This site poses a mixed chemical problem. Its helices and strands set greasy leucine, phenylalanine and valine side chains among many charged ones, so a binder has to cover the oily patches without burying a charge or hydrogen-bonding group that has no partner.

The target is a VOC domain-containing protein from an unclassified Candidatus Omnitrophota bacterium: MRFGHVAITVSDLERSELFYEHVFGFLRIDKIRDKEFTISIMKKDGIVLELFSALNSLSFPGYRKNLETDLRTCGVKHFAFSVDDIEKEYNRLKDKGVEFLTGIKSLNAKTRYFFIRDPDGIFIEIVQDNE

The starting binder is a nanobody: QVQLVESGGGLVQAGGSLRLSCAASGSISGFNSRGWYRQAPGKERELVAAISRGGSTNYADSVKGRFTISRDNAKNTVYLQMNSLKPEDTAVYYCNFIRSYVPSGRQNIDAYWGKGTPVTVSS

Predicted complex (target, then binder):
């Protein structure tokens, strides 16, 4: 068994495709259309991200747009990318103009992290864990 | 409003080289990322290469080691050097610039596209 994918619903499919392509280097490898959804299958280094565009999509709830209240909400929280050099990644993402929720923080002696948001406010964690 | 004009496309034999240019009508320093996409007939558009304002690059796996993206801020121009061209590189190549910003605590992306420049690689 191996990890397959993460799926997110987005409000503007082209906007989100451009974000994940330009910011993280994902490539759209397929686009699936059915009656109510269009799904872009995005891939990078064996990681699969599915972008769902729904007819009449529902808004991301307000209590999930704040990191503290989202962490207290049952369900899937966020997804994360592990990096070798978190300070280099922070500066790279700053150059890309992404929205930062936090600066670099320490979880413990070995783990540092920060959060950004995608165009729909979905939280993305960047983490460096180990020495 | 920024206009993007591509040039440098054309017909080339496999193994050959081309250099694409994308001239912007204004300063490119305000864009967070600049890139090249391509679209072959009947296929979906795909990212080829991107370069950030700070100079960081990323490439599609199919072009790594063969293509190089670069910029000249003084000329407001982005380049794609394409070496060791293969027939599967045949496509219309589009310049794409994005501006990413957070005007009200929500990230926005403004995208600008050129008209495209056709590249044909014959065997």
């Amino acid at each position: 068994m191996r990890f397959g994918h993460v799926a997110i619903t987005v409000s503007d499919l082209e906007r989100s495709e451009l974000f994940y392509e330009h910011v993280f280097g994902f490539l759209r490898i397929d686009k699936i259309r059915d009656k109510e959804f269009t799904i872009s299958i995005m891939k990078k280094d064996g990681i699969v991200l599915e972008l769902f565009s729904a007819l009449n999509s529902l808004s991301f709830p307000g209590y999930r747009k704040n990191l503290e209240t989202d962490l207290r909400t049952c369900g899937v929280k966020h997804f994360a990318f592990s990096v070798d050099d978190i300070e280099k990644e922070y500066n790279r993402l700053k150059d890309k103009g992404v929205e930062f929720l936090t600066g670099i923080k320490s979880l413990n002696a070995k783990t540092r992290y920060f959060f950004i948001r995608d165009p729909d406010g979905i939280f993305i964690e960047i983490v460096q864990d180990n020495e | 409003q920024v206009q993007l004009v591509e040039s440098g496309g054309g017909l080339v034999q496999a193994g050959g080289s081309l250099r694409l240019s994308c001239a912007a009508s204004g300063s490119i320093s305000g864009f967070n990322s600049r890139g090249w996409y391509r679209q072959a007939p009947g296929k979906e558009r795909e990212l080829v290469a991107a370069i950030s304002r700070g100079g960081s690059t990323n490439y599609a796996d199919s072009v790594k080691g063969r293509f190089t993206i670069s910029r000249d801020n003084a000329k407001n121009t982005v380049y794609l050097q394409m070496n060791s061209l293969k027939p599967e590189d045949t496509a219309v190549y589009y310049c794409n610039f994005i501006r990413s910003y957070v005007p009200s605590g929500r990230q926005n992306i403004d995208a600008y596209w050129g008209k495209g420049t056709p590249v044909t690689v014959s065997s």

Residues are numbered sequentially along each chain, not by an antibody scheme. Mutations are always in the binder, and each variant is built on the running best and compared with it. All structures and binding effects here are computed, not measured.

## Gly35, Arg53 and Arg106

Does Gly35→Met/Arg53→Lys/Arg106→Ser improve binding?

Prediction: No, it makes binding worse. Gly35 in CDR1 grazes target His22, Arg53 in CDR2 brushes target Lys94 and Asp95, and Arg106 in CDR3 sits near the like-charged target Arg15. The variant has no reliable modelled pose. Methionine may crowd His22, but the three mutations cannot be separated.

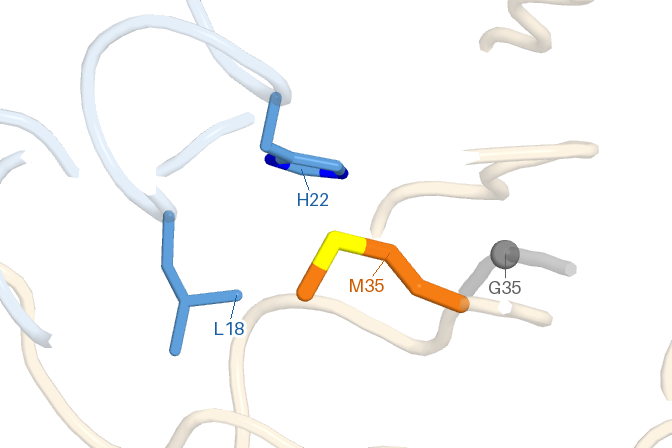
Gly35→Met beside target Leu18 and His22, with the old side chain gray, the new one orange and target residues blue. Each close-up shows one of several predicted models, with close polar atoms joined by dashes; some don't hold up in repeat predictions, and the text doesn't count them.

## Ile98 in CDR3

After Ile98→Leu, does the binder attach better?

Prediction: No, it attaches less well. Ile98 rests against target His22, and with leucine the binder cannot be placed confidently. Both side chains are greasy and equally large, so their different branching may matter, at least in this starting design.

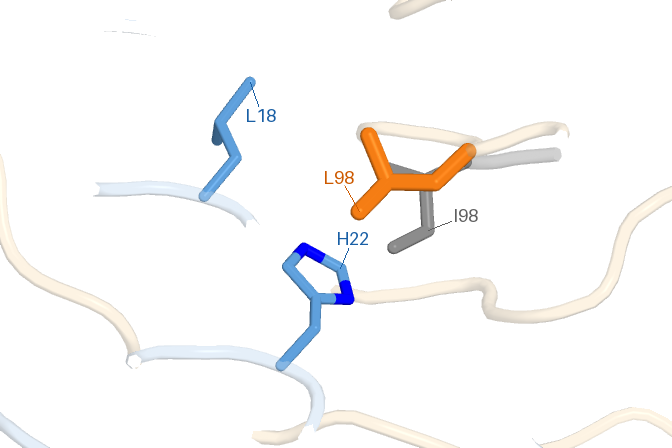
Ile98→Leu with target Leu18 and His22.

## Pro103 in CDR3

Suppose we introduce Pro103→Lys. What happens to binding?

Prediction: Binding increases, and this becomes the running best. Neither residue makes steady contact with the target. Nearby, binder Ser100 and Gln107 gain hydrogen bonds to the backbone of target Lys96 and Glu99, respectively, while some CDR1 and framework contacts go. Removing proline's rigid ring may let the loop settle differently.

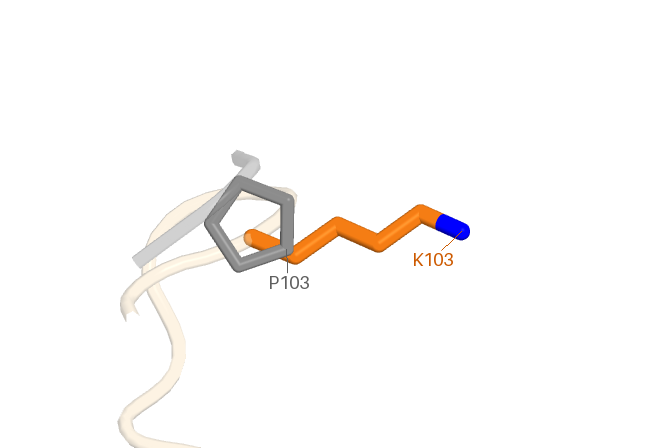
Pro103→Lys, with no target residue close enough to draw.

## Ala50 in CDR2

Would you expect Ala50→Asp to help the binder engage?

Prediction: No, it should hinder engagement. Alanine lightly touches target His22. Aspartate only grazes target Lys96, forming no salt bridge, and binder Ser33 and Tyr37 lose their hydrogen bonds to His22. A poorly partnered charge probably unsettles this area.

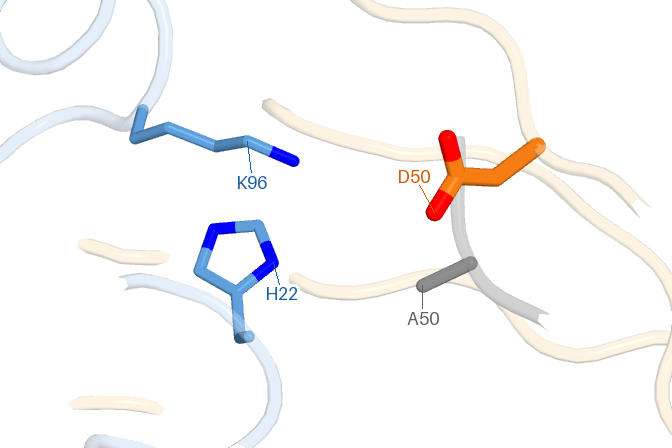
Ala50→Asp with target His22 and Lys96.

## Val102 in CDR3

Does Val102→Thr improve binding?

Prediction: No, binding gets worse. Both residues lean on target Glu99, but threonine swaps a methyl for a hydroxyl that gains no hydrogen bond to the target. Binder Ser100 also loses its bond to the target Lys96 backbone. A nonpolar contact seems preferable, though gains elsewhere blur the explanation.

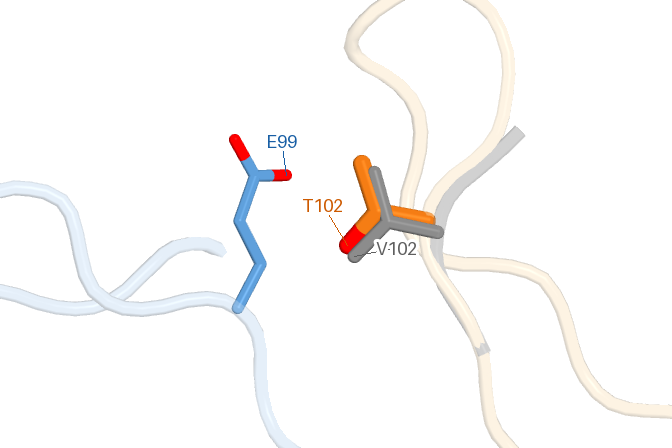
Val102→Thr against target Glu99.

## Ala50, Ser52 and Ala111

After Ala50→Gln/Ser52→Lys/Ala111→Tyr, does the binder attach better?

Prediction: No, it attaches far less well, with no trustworthy pose. Ser52 in CDR2 hydrogen-bonds to target Asp95 and touches target Lys96, while Ala50 and CDR3's Ala111 skim target His22 and Leu18, respectively. All three side chains grow, so crowding is plausible, but no single mutation can be blamed.

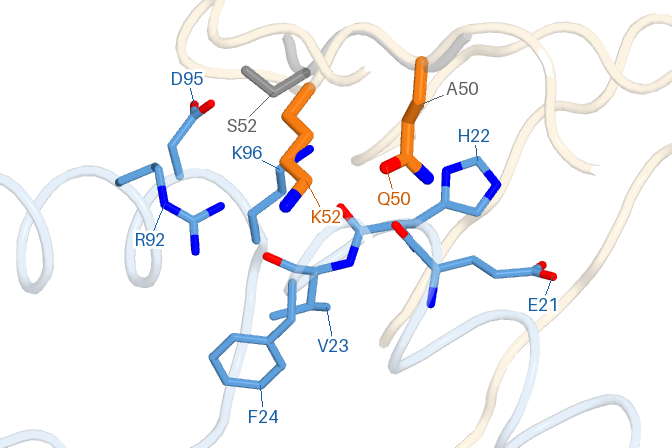
Ser52→Lys and Ala50→Gln laid onto the earlier design's pose, near target residues including His22, Asp95 and Lys96.

## Asn58 in CDR2

What happens to binding with Asn58→Asp?

Prediction: Binding decreases. Asparagine lies against target Gly25, whereas aspartate forms a salt bridge with target Lys96. Meanwhile, framework Glu44 and Arg45 lose their salt bridges to target Arg33 and Glu14, and binder Ser33 loses its bond to target His22. The new ion pair apparently costs more than it brings.

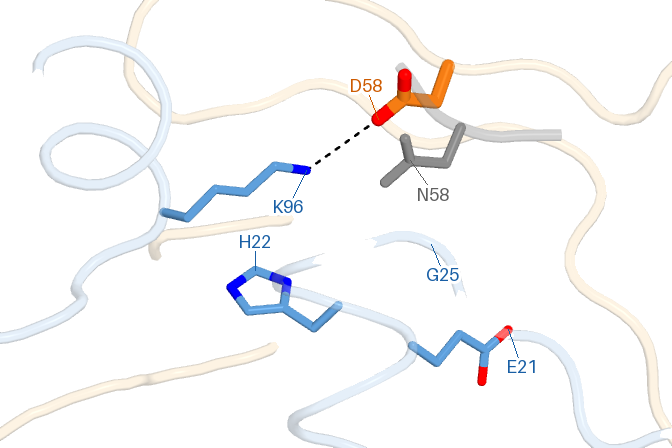
Asn58→Asp with target Glu21, His22, Gly25 and Lys96.

## Tyr101 in CDR3

Would you expect Tyr101→Asp to help engagement?

Prediction: No, it should hinder it, and the pose becomes uncertain. Tyrosine makes only glancing contact with target Gly97, too little to explain the loss. Its ring may support the loop, or the added charge may be unwelcome.

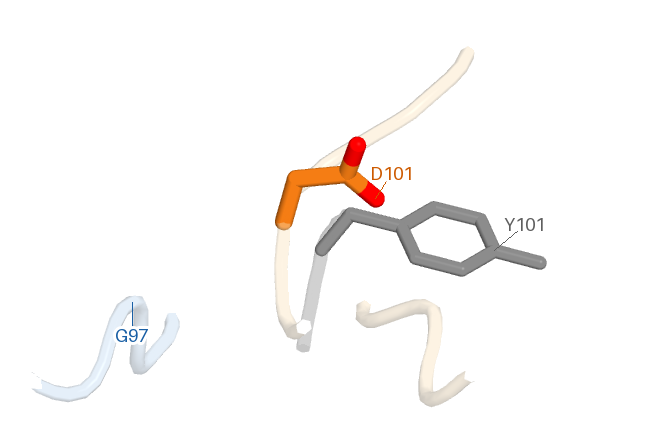
Tyr101→Asp near target Gly97.

## Gly35 in CDR1

Does Gly35→Asp improve binding?

Prediction: No, it makes binding far worse. Glycine just reaches target His22, and aspartate leaves no dependable pose. Together with the earlier methionine-containing variant, this suggests little room for a side chain, and burying a charge could add to the cost.

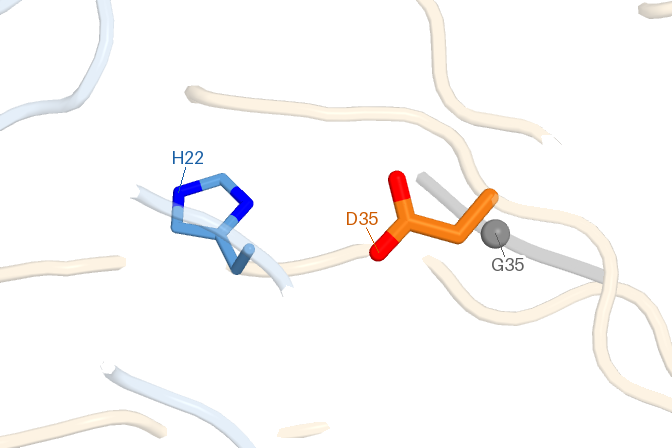
Gly35→Asp beside target His22.

## Ser52 in CDR2

After Ser52→Glu, does the binder attach better?

Prediction: No, it attaches less well, and its placement is unclear. Glutamate removes the hydroxyl that suits target Asp95 and brings a like charge toward it. Since the lysine-containing variant also fares badly, size or the lost hydrogen bond may matter more than the sign of the charge.

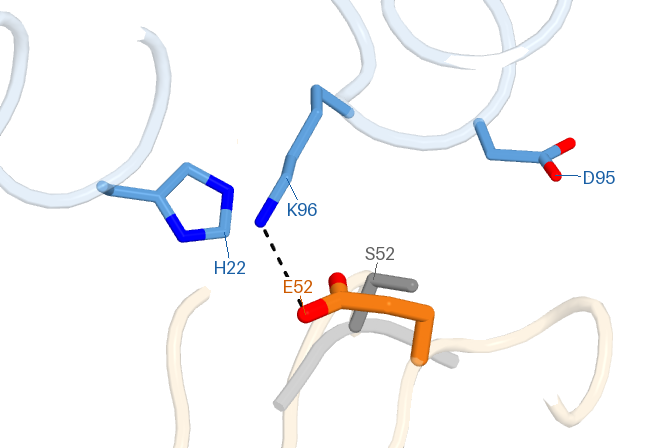
Ser52→Glu with target His22, Asp95 and Lys96.

## Gln107 in CDR3

Suppose we introduce Gln107→Asn. What happens to binding?

Prediction: Binding increases, giving a new running best. Both amides nestle against target Phe19 and Val98 and hydrogen-bond to the target Glu99 backbone. Asparagine gives up contacts with target Gly97, Asp118 and Pro119, but bonds to the backbone of target Arg117 through both its side chain and main chain. Being one carbon shorter probably lets the loop draw closer to that strand.

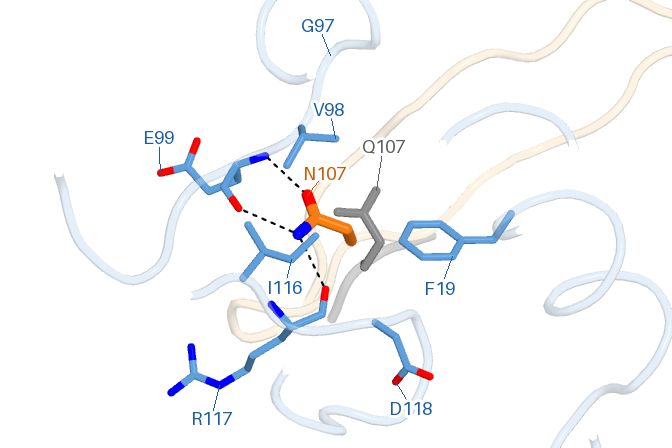
Gln107→Asn among target residues including Phe19, Val98, Glu99 and Arg117.

## Ser33 in CDR1

Would you expect Ser33→Asn to help engagement?

Prediction: Yes, it should help, and it joins the running best. Serine hydrogen-bonds to target His22. Asparagine still touches that ring but reaches target Lys96 and bonds to its backbone, while binder Asn32 gains a bond to the target Asp95 backbone. The longer amide appears well suited to this helix end.

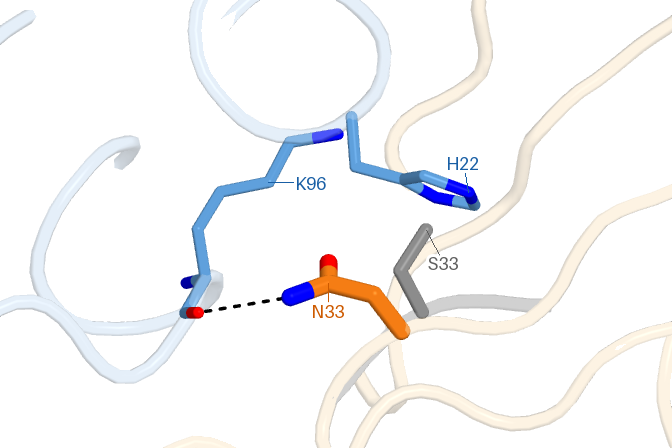
Ser33→Asn with target His22 and Lys96.

## Ile98 on the current design

Does Ile98→Leu improve binding now?

Prediction: No, it is roughly neutral, so isoleucine stays. Leucine keeps the contact with target His22 and adds target Leu18, while binder Asn107 loses some contact with target Glu99. The same mutation hurt the starting design, so its effect evidently depends on the surrounding sequence.

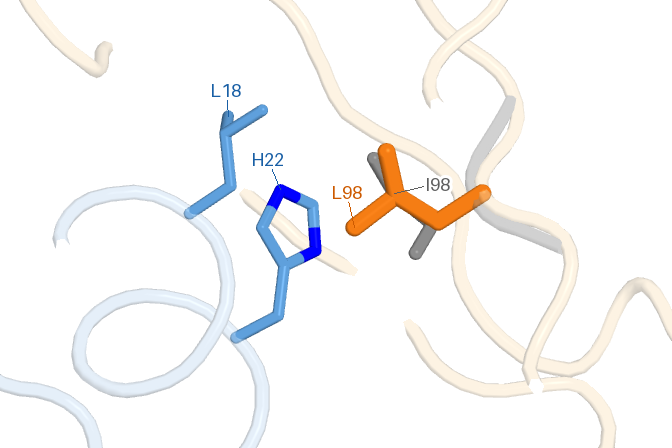
Ile98→Leu beside target Leu18 and His22.

## Ser100 in CDR3

After Ser100→Ile, does the binder attach better?

Prediction: No, about as before, and the running best is unchanged. Serine touches target Gly97, while the larger, greasier isoleucine spans target Lys96, Gly97 and Val98. However, binder Asn32 loses its contacts with target Asp95, Lys96 and Gly97, which may cancel the gain.

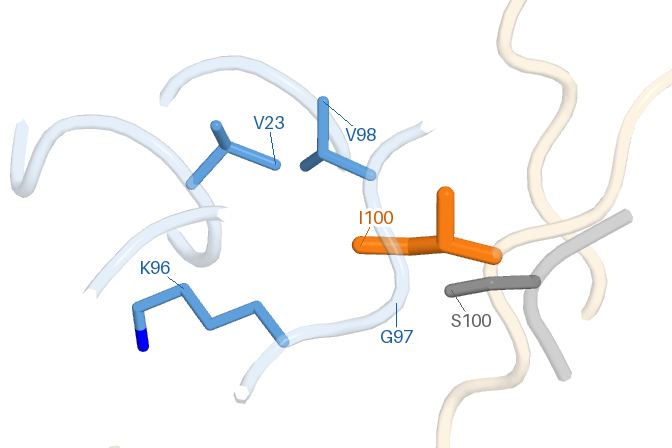
Ser100→Ile with target Val23, Lys96, Gly97 and Val98.

## Ser56, Ser100 and Arg106

What happens to binding with Ser56→Asp/Ser100→Ile/Arg106→Gly?

Prediction: Binding increases, and all three are carried forward. In CDR2, a marginal serine contact becomes aspartate salt bridges to target Arg92 and Lys96. Ile100 again covers target Lys96 through Val98. Gly106 gives up arginine's contacts with target Pro119 through Gly121 but removes a positive charge near target Lys65, and binder Asn107 gains a main-chain bond to target Asp118.

Ser100→Ile alone was neutral, so better charge matching is a plausible cause, though neither of the other mutations is tested alone.

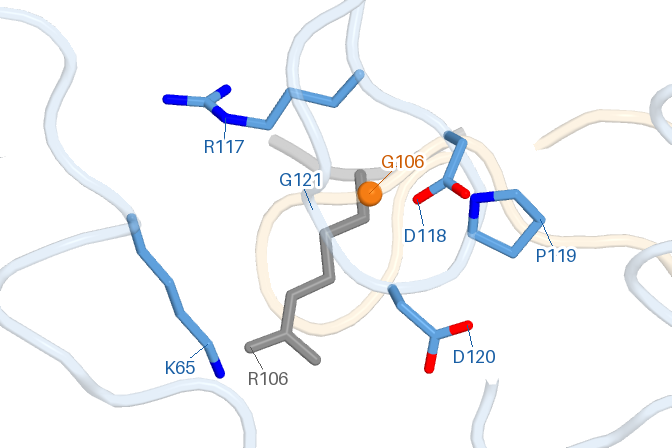
Arg106→Gly near target Lys65 and Arg117 through Gly121.

## Ser52 and a branched side chain

Would you expect Ser52→Val to help engagement?

Prediction: No, it should hinder engagement severely. Valine presses against target Asp95 and Lys96 but cannot replace serine's hydrogen bond to Asp95. Framework Tyr37 also loses its bonds to target Glu21 and His22 and its contact with target Leu18. Every replacement tried here is larger and lacks the hydroxyl, suggesting that serine's size and chemistry both count.

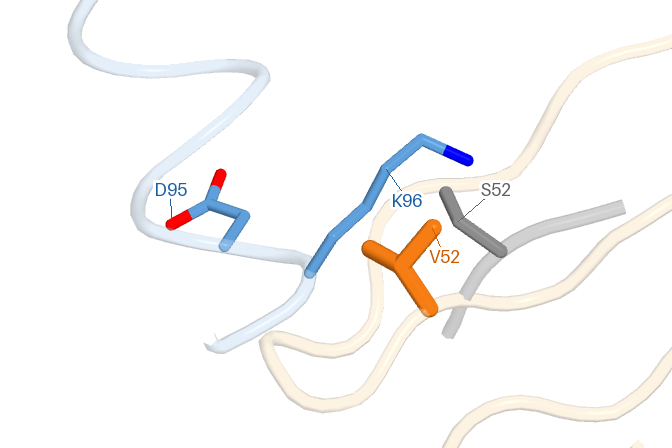
Ser52→Val with target Asp95 and Lys96.

## What this target wants

The best design overall carries Ser33→Asn/Ser56→Asp/Ser100→Ile/Pro103→Lys/Gln107→Asn/Arg106→Gly. It has a confidently modelled interface and is predicted to bind far better than the start.

Its sequence is: QVQLVESGGGLVQAGGSLRLSCAASGSISGFNNRGWYRQAPGKERELVAAISRGGDTNYADSVKGRFTISRDNAKNTVYLQMNSLKPEDTAVYYCNFIRIYVKSGGNNIDAYWGKGTPVTVSS

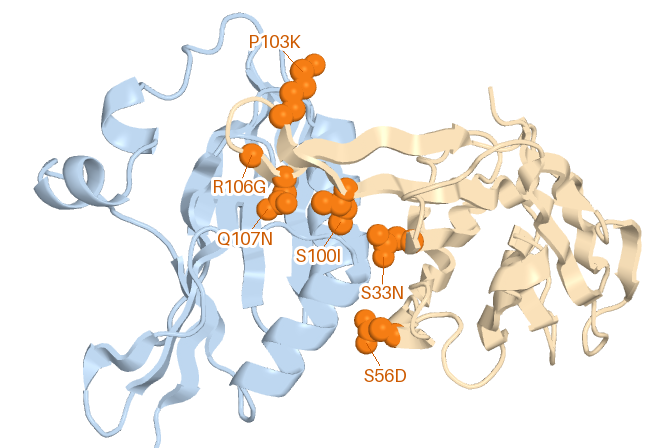
The final complex, with the target pale blue, the binder pale orange and the side chains that differ from the start as orange spheres.

The predictions favor nonpolar cover for the target's Leu18, Phe19 and His22, supplied by binder Ile98, Ile109 and Trp113. Binder Ile100 and Val102 extend that cover across target Lys96 through Glu99, although isoleucine at 100 brings no gain alone. The framework contributes too, through positions never varied here: Tyr37 hydrogen-bonds to target Glu21 and His22, Glu44 pairs with target Lys31 and Arg33, and Arg45 pairs with target Glu14.

Short polar side chains are favored where they find partners: binder Asn33 for the target Lys96 backbone, Asn107 for the target Glu99 and Arg117 backbones, and Ser52 for target Asp95. Lysine is preferred to proline at binder position 103, apparently indirectly. An acid at 56 facing target Arg92 and Lys96, and glycine at 106, are supported only in combination.

The predictions argue against enlarging binder Gly35, Ala50 or Ser52, making Val102 polar, or placing aspartate at 50, 58 or 101. Even beside the target's basic residues, an added acid seems useful only where it can pair without disturbing the rest of the interface.